# Editing a minibinder against a bacterial methyltransferase-domain protein

The target is Methyltransferase type 12 domain-containing protein, from Gammaproteobacteria bacterium.

Target sequence: MSLSNTSASKLLVENLSLLKNLSYDNGALDLACGAGRNGLLLASDNIPVTFADCNGAKLAILAGELRSRRLDGVCWQVDLEATGRDPLEHKRFDLILVFNYLHRPLMASIRQALRPGGLIMYETFTTHQLEFGKPTNPNYLLRPGELLGSFNEWEVELYFEGERQPTQKERRCAKASLIARKPKQE

Starting binder: MSDDDDLEIRTVEIPYRVKRGNASEFIRTYDLVAKKFGAPPLSVELSVDDDDDDSVTHILRLRYAVPKKK

In silico complex, binder last:
């Protein structure tokens, strides 16, 4: 029972038509996907999705849900924060989703794994979040403007950074949101 | 304590034209406005408006909480 009020990020729901206009020769990545709520929305619209997370138990549950709903998807258990190798080496995607996750050493790998002309959709907490609650570790908090700067020279489709007023589903928080297209030229 | 009751929201909207795929002008414009107000904005929004093949118009929208006139 995945009702409309459960799961997928508002950013994803509101921009789904933009994402459906992509060509998915390589598929989408739900990076650090957790329970896979965002990737499941994409899979429900027949987008091929790779669900990447370190938590094997969550991925096992997700794989069961994919089978029961007859959705195509690939669960990939991976330590995205392992040192020594690029965990996204040799991976190519048309769309990458990153929600509520920040590991700065991975940022270059994320940019490289997206095909030219592909889209990144990235949303997570900023340092202003310290006024509202968790997360509080600065390693998990974007600095002002940092998200946009991490994708400098990319074509911005949408960018927002600021305080979010509380809703029935979400407490007051501070986040940055970006949808950007990787340049087709080098 | 009643600062929230004495504040109003001001929006600064800055359209500027850049070559398609160039986001560096956003960063410069953001920094200039932030310096002028002496504080980070409550929110920053960037939207894109254009149908030219080589250029786009960025519309930078910044919101600040400022004291009411009273």
């Amino acid at each position: 029972m995945s009702l409309s009020n459960t799961s997928a990020s508002k950013l994803l729901v509101e921009n789904l038509s933009l994402l459906k206009n992509l060509s998915y020769d390589n598929g989408a990545l739900d990076l650090a996907c957790g329970a896979g709520r965002n990737g499941l929305l994409l899979a429900s619209d027949n987008i091929p999705v790779t669900f990447a997370d370190c938590n094997g138990a969550k991925l096992a549950i997700l794989a069961g849900e994919l089978r029961s709903r007859r959705l195509d998807g690939v669960c990939w258990q991976v330590d995205l924060e392992a040192t020594g190798r690029d965990p996204l080496e040799h991976k190519r995607f048309d769309l990458i989703l990153v929600f509520n996750y920040l590991h700065r050493p991975l940022m270059a790998s994320i940019r490289q794994a997206l095909r030219p002309g592909g889209l990144i959709m990235y949303e997570t907490f900023t340092t202003h979040q310290l006024e509202f609650g968790k997360p509080t570790n600065p390693n998990y908090l974007l600095r002002p403007g940092e998200l946009l700067g991490s994708f400098n020279e990319w074509e911005v489709e949408l960018y927002f950074e600021g305080e979010r007023q509380p809703t029935q589903k979400e407490r007051r928080c501070a986040k940055a949101s970006l949808i950007a297209r990787k340049p087709k030229q080098e | 304590m009643s600062d929230d009751d004495d504040l109003e929201i001001r929006t600064v909207e800055i359209p500027y034209r850049v070559k398609r795929g160039n986001a560096s002008e956003f960063i410069r414009t953001y920094d200039l406005v932030a310096k002028k107000f002496g504080a980070p904005p409550l929110s920053v929004e960037l939207s894109v408006d254009d149908d030219d093949d080589d250029s786009v118009t960025h519309i930078l929208r910044l919101r600040y909480a400022v004291p009411k006139k009273k």

All structures and outcomes here are computed predictions, and none has been tested by experiment.

## The first helix and second strand

Is the mutant with A to S at position 23 and S to A at position 24 predicted to be the better binder? No, it is predicted to be comparable, so the starting sequence remains the working design. In the binder's first helix, S23 grazes target N152 and E153 as alanine did, and also W154, while position 24 loses its faint touch on N152. Such marginal contacts probably contribute little.

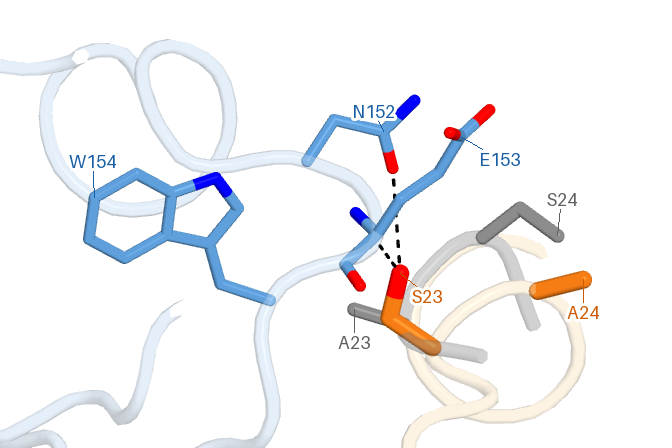
Binder edits A to S at 23 and S to A at 24, with old side chains gray, new ones orange, and target N152, E153 and W154 blue. Each close-up shows one of several predicted models, with close polar atoms joined by dashes; a bond that most other predictions lack is treated as absent in the text.

Would L to T at position 42 and V to L at position 48 make the binder better? Probably not; predicted binding looks unchanged, and neither edit is kept. On the binder's second strand, position 42 loses its backbone hydrogen bond to target E163, and 48 stops brushing target V156. New backbone bonds from binder G21 and A23 to target V156 and W154 may compensate.

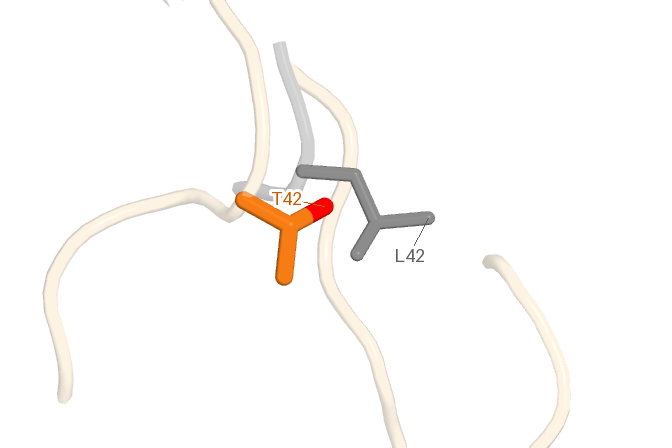
Binder edit L to T at 42.

Do E to S at position 45 and V to S at position 48 hurt predicted binding? No, they are essentially neutral, and the working design stands. Binder S45 lies against target F160 as glutamate did, while S48 gives up a slight contact with target V156. Neither polar residue at 45 seems to have an advantage beside the aromatic ring.

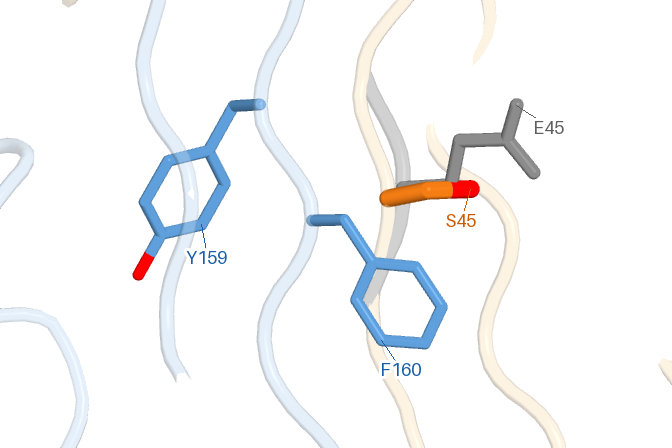
Binder edit E to S at 45, with target Y159 and F160.

Does V to F at position 44 leave predicted binding unchanged? Yes, roughly, so valine stays. This strand position keeps its backbone hydrogen bond to target E161, and the new ring meets target Y159. Binder I27 and V48 also gain contacts, yet the extra packing brings no evident benefit.

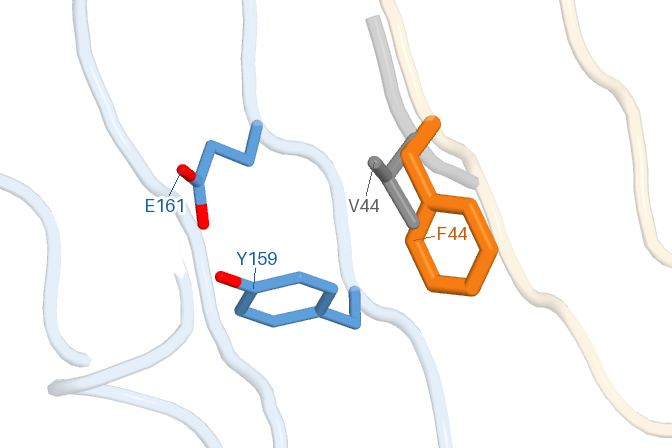
Binder edit V to F at 44, with target Y159 and E161.

With F to A at position 26 and L to F at position 46, is predicted binding increased, decreased or unchanged? Decreased, and both edits are dropped. In the working design, the helix's F26 rests against target L148 and Y159, and the strand's L46 against target V156 and Y159. The mutant cannot be placed reliably. Alanine may leave a gap over this hydrophobic patch, or the new ring may crowd it.

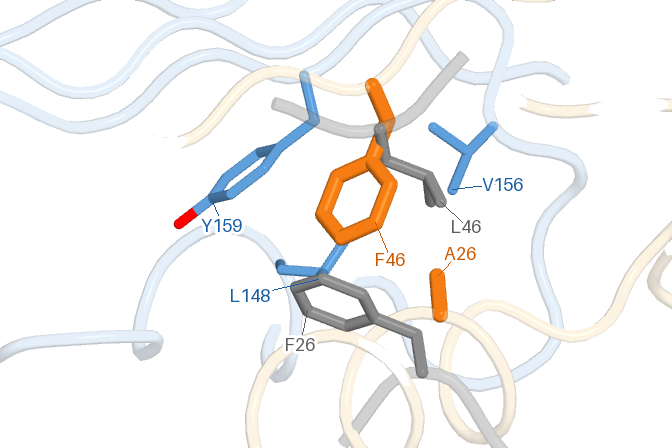
Binder edits F to A at 26 and L to F at 46, with target L148, V156 and Y159.

Do F to M at position 26 and E to L at position 45 tighten or loosen the modelled complex? They tighten it greatly, and this mutant becomes the working design. Binder L45 replaces a charge against target F160 with a hydrophobic side chain, plausibly a better partner for the ring. Binder M26 touches target L148 and Y159 more lightly than phenylalanine did, and binder L46 loses its packing against Y159. Either edit, or both, could account for the gain.

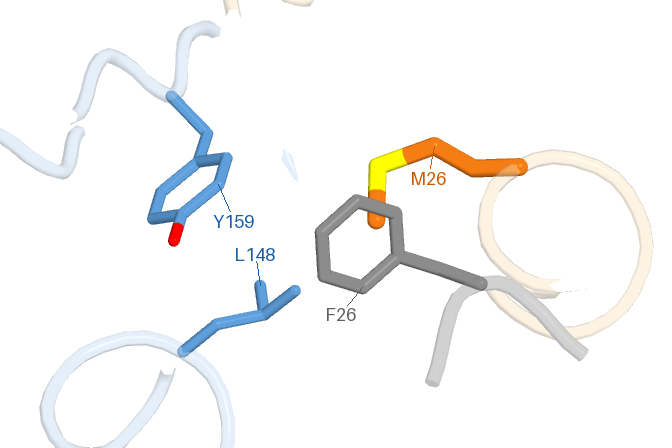
Binder edit F to M at 26, with target L148 and Y159.

## The strand pairing and its surroundings

Is the mutant with V to T at position 44 and L to I at position 46 predicted to bind better? No, far worse, so it is set aside. Both positions keep their backbone bonds, to target E161 and Y159 respectively, and I46 adds packing against target L148 and Y159. The contacts do not explain the drop, though a polar hydroxyl beside Y159 or isoleucine's different branching might be costly.

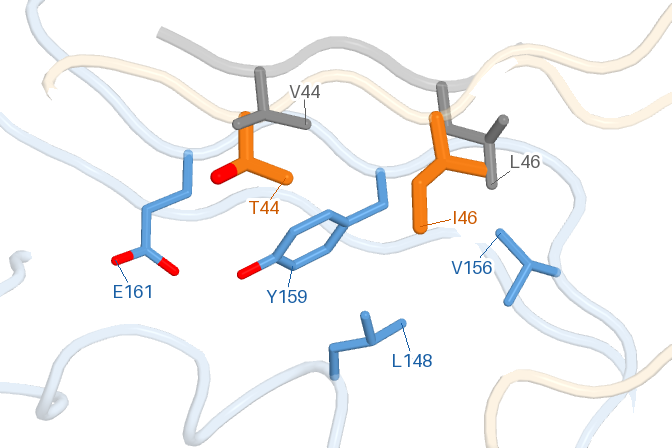
Binder edits V to T at 44 and L to I at 46, with target L148, V156, Y159 and E161.

Would G to H at position 21 and S to Y at position 47 improve the binder? Probably not; the prediction is far worse, and neither is adopted. The binder's loop glycine only skims target E153 through E155, whereas histidine leans on target V156 and hydrogen-bonds to its backbone. Position 47 grazes target E157 either way. The contacts offer no clear cause; perhaps the loop needs glycine's backbone freedom.

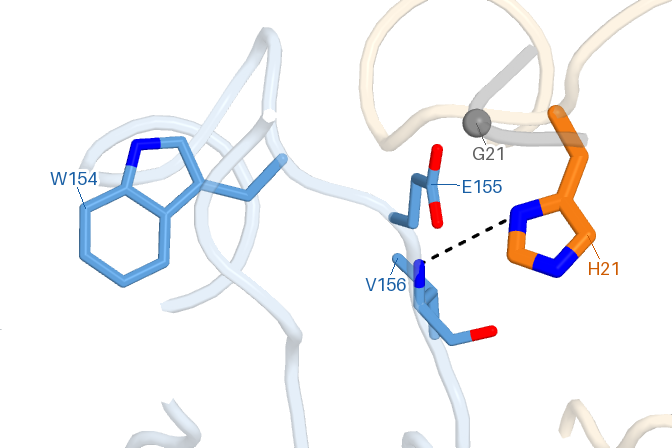
Binder edit G to H at 21, with target W154, E155 and V156.

Do L to G at position 42 and V to A at position 48 hurt binding in the model? Yes, predicted binding suffers badly, and both are discarded. Beforehand, binder L42 lightly touches target E161 through E163, and binder V48 sits against target E157. No dependable binding arrangement emerges afterward. Glycine and alanine favor strands less than the residues they replace, so the pairing may fray at its ends.

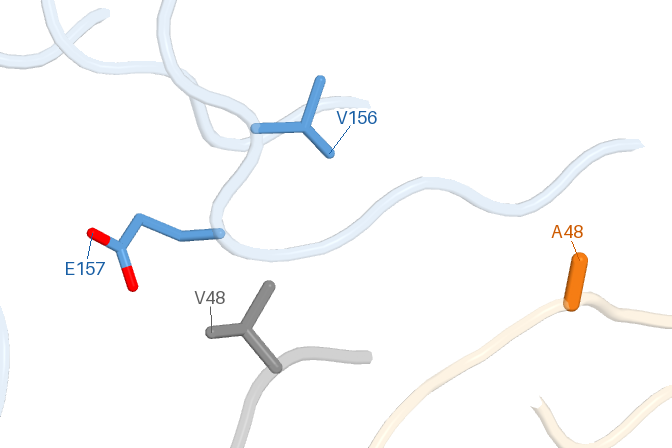
Binder edit V to A at 48, overlaid on the working design's pose, with target V156 and E157.

Do L to Y at position 45 and L to Q at position 46 leave predicted binding unchanged? No, it falls steeply, so both leucines stay. They contact target F160 and V156, respectively, while the mutant's placement is too uncertain to assign contacts. Polar glutamine may suit the hydrophobic patch poorly, or tyrosine may be too bulky beside F160.

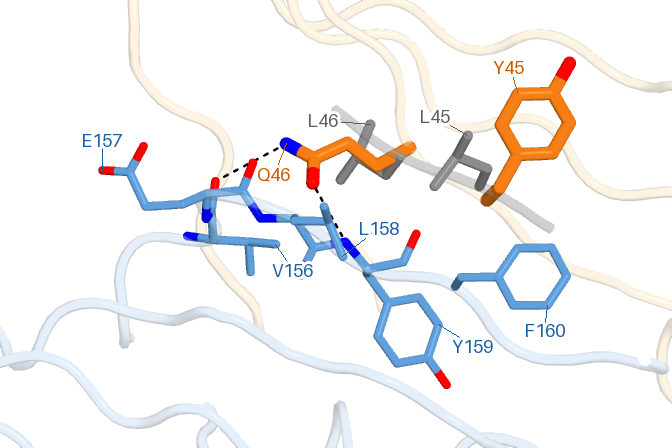
Binder edits L to Y at 45 and L to Q at 46, with target V156 through F160.

Do L to W at position 45 and L to A at position 46 increase, decrease or preserve predicted binding? They decrease it sharply, and the working design is retained. Again, the model finds no trustworthy complex. Alanine cannot fill leucine's space against target V156, and tryptophan may crowd target F160, but their effects cannot be separated.

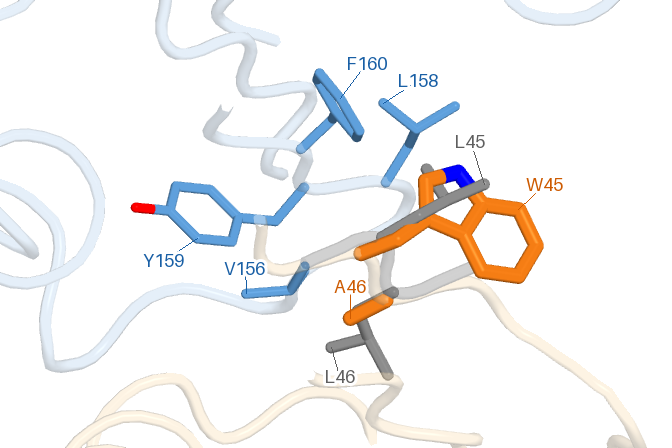
Binder edits L to W at 45 and L to A at 46, with target V156, L158, Y159 and F160.

Do T to P at position 11 and L to E at position 45 tighten or loosen the modelled complex? They loosen it, and neither is kept. Position 45 still meets target F160, so the loss fits a preference for leucine over glutamate there. However, although position 11 makes no lasting target contact before or after, proline could disturb the binder's first strand.

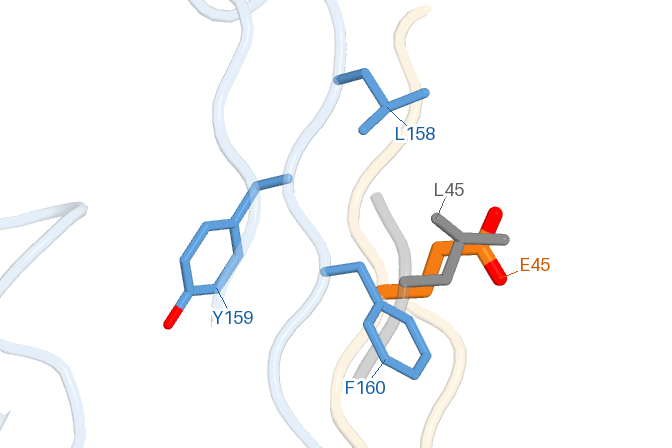
Binder edit L to E at 45, with target L158, Y159 and F160.

## The loop, first helix and third strand

Is the mutant with R to K at position 20 and A to T at position 23 predicted to be the better binder? Yes, and it becomes the working design. In the binder's loop, K20 preserves a positive charge against target E155. In the helix, T23 reaches target L148 where alanine had no consistent contact, and binder L46 regains its packing against target Y159. A snugger fit may be the reason, though neither edit is tested alone.

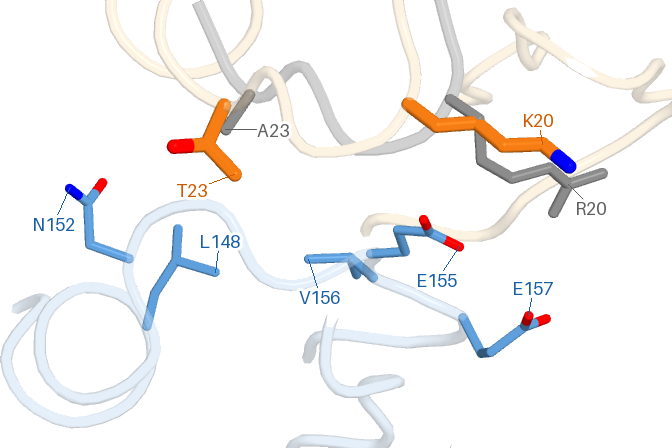
Binder edits R to K at 20 and A to T at 23, with target L148, N152, E155, V156 and E157.

Would H to R at position 58 make the binder better? Probably not; it is predicted to be far worse, so histidine stays. H58, on the binder's third strand, has no persistent target contact, yet the mutant cannot be positioned with confidence. Arginine might disrupt the sheet that supports the binding strand.

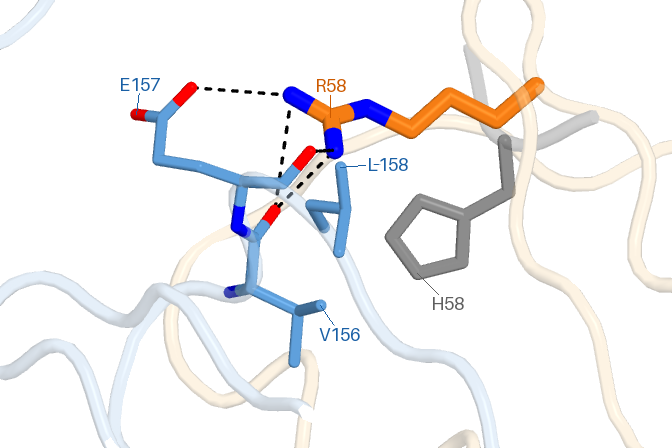
Binder edit H to R at 58, with target V156, E157 and L158.

Does Y to R at position 30 hurt predicted binding? No, it helps, and the edit joins the working design. Neither side chain at this helix position steadily touches the target, so contacts do not explain the gain. Longer-range attraction to the glutamate-rich site is possible, though position 58 shows that added positive charge does not help everywhere.

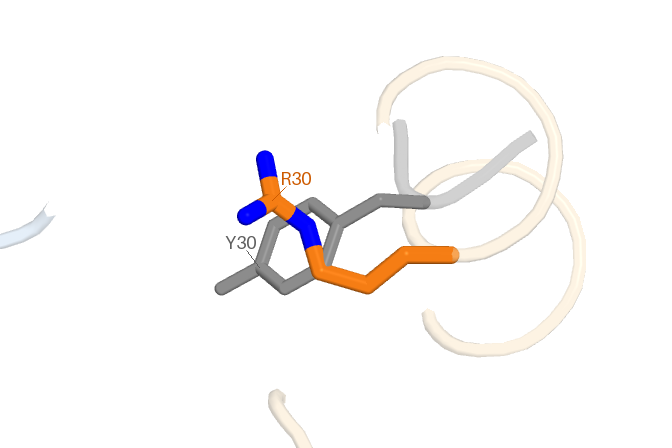
Binder edit Y to R at 30.

## The whole interface

The best design carries K20, T23, M26, R30 and L45. It is predicted to bind far better than the start, with a confidently modelled interface.

Final binder: MSDDDDLEIRTVEIPYRVKKGNTSEMIRTRDLVAKKFGAPPLSVLLSVDDDDDDSVTHILRLRYAVPKKK

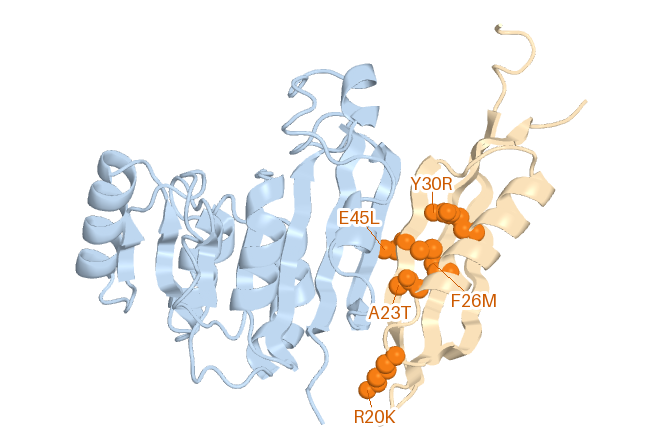
The final complex, with the target pale blue, the binder pale orange and side chains that differ from the start as orange spheres.

The predictions favor a binder strand whose positions 42, 44 and 46 form backbone hydrogen bonds with target E163, E161 and Y159. Along it, they favor medium-sized hydrophobic side chains: valine at 44 against target Y159, leucine at 45 against L158 and F160, leucine at 46 against V156 and Y159, and valine at 48 against E157. Beside the strand, the favored combination puts lysine at 20 by target E155, threonine at 23 on L148 and methionine at 26 on Y159, with arginine at 30 making no steady contact.

The predictions argue against replacing binder L46, trimming positions 42 and 48 together, or enlarging 21 and 47 together, though all that evidence comes from paired edits. Arginine at 58 is disfavored on its own. Additional contacts are not, by themselves, a reason to expect tighter binding.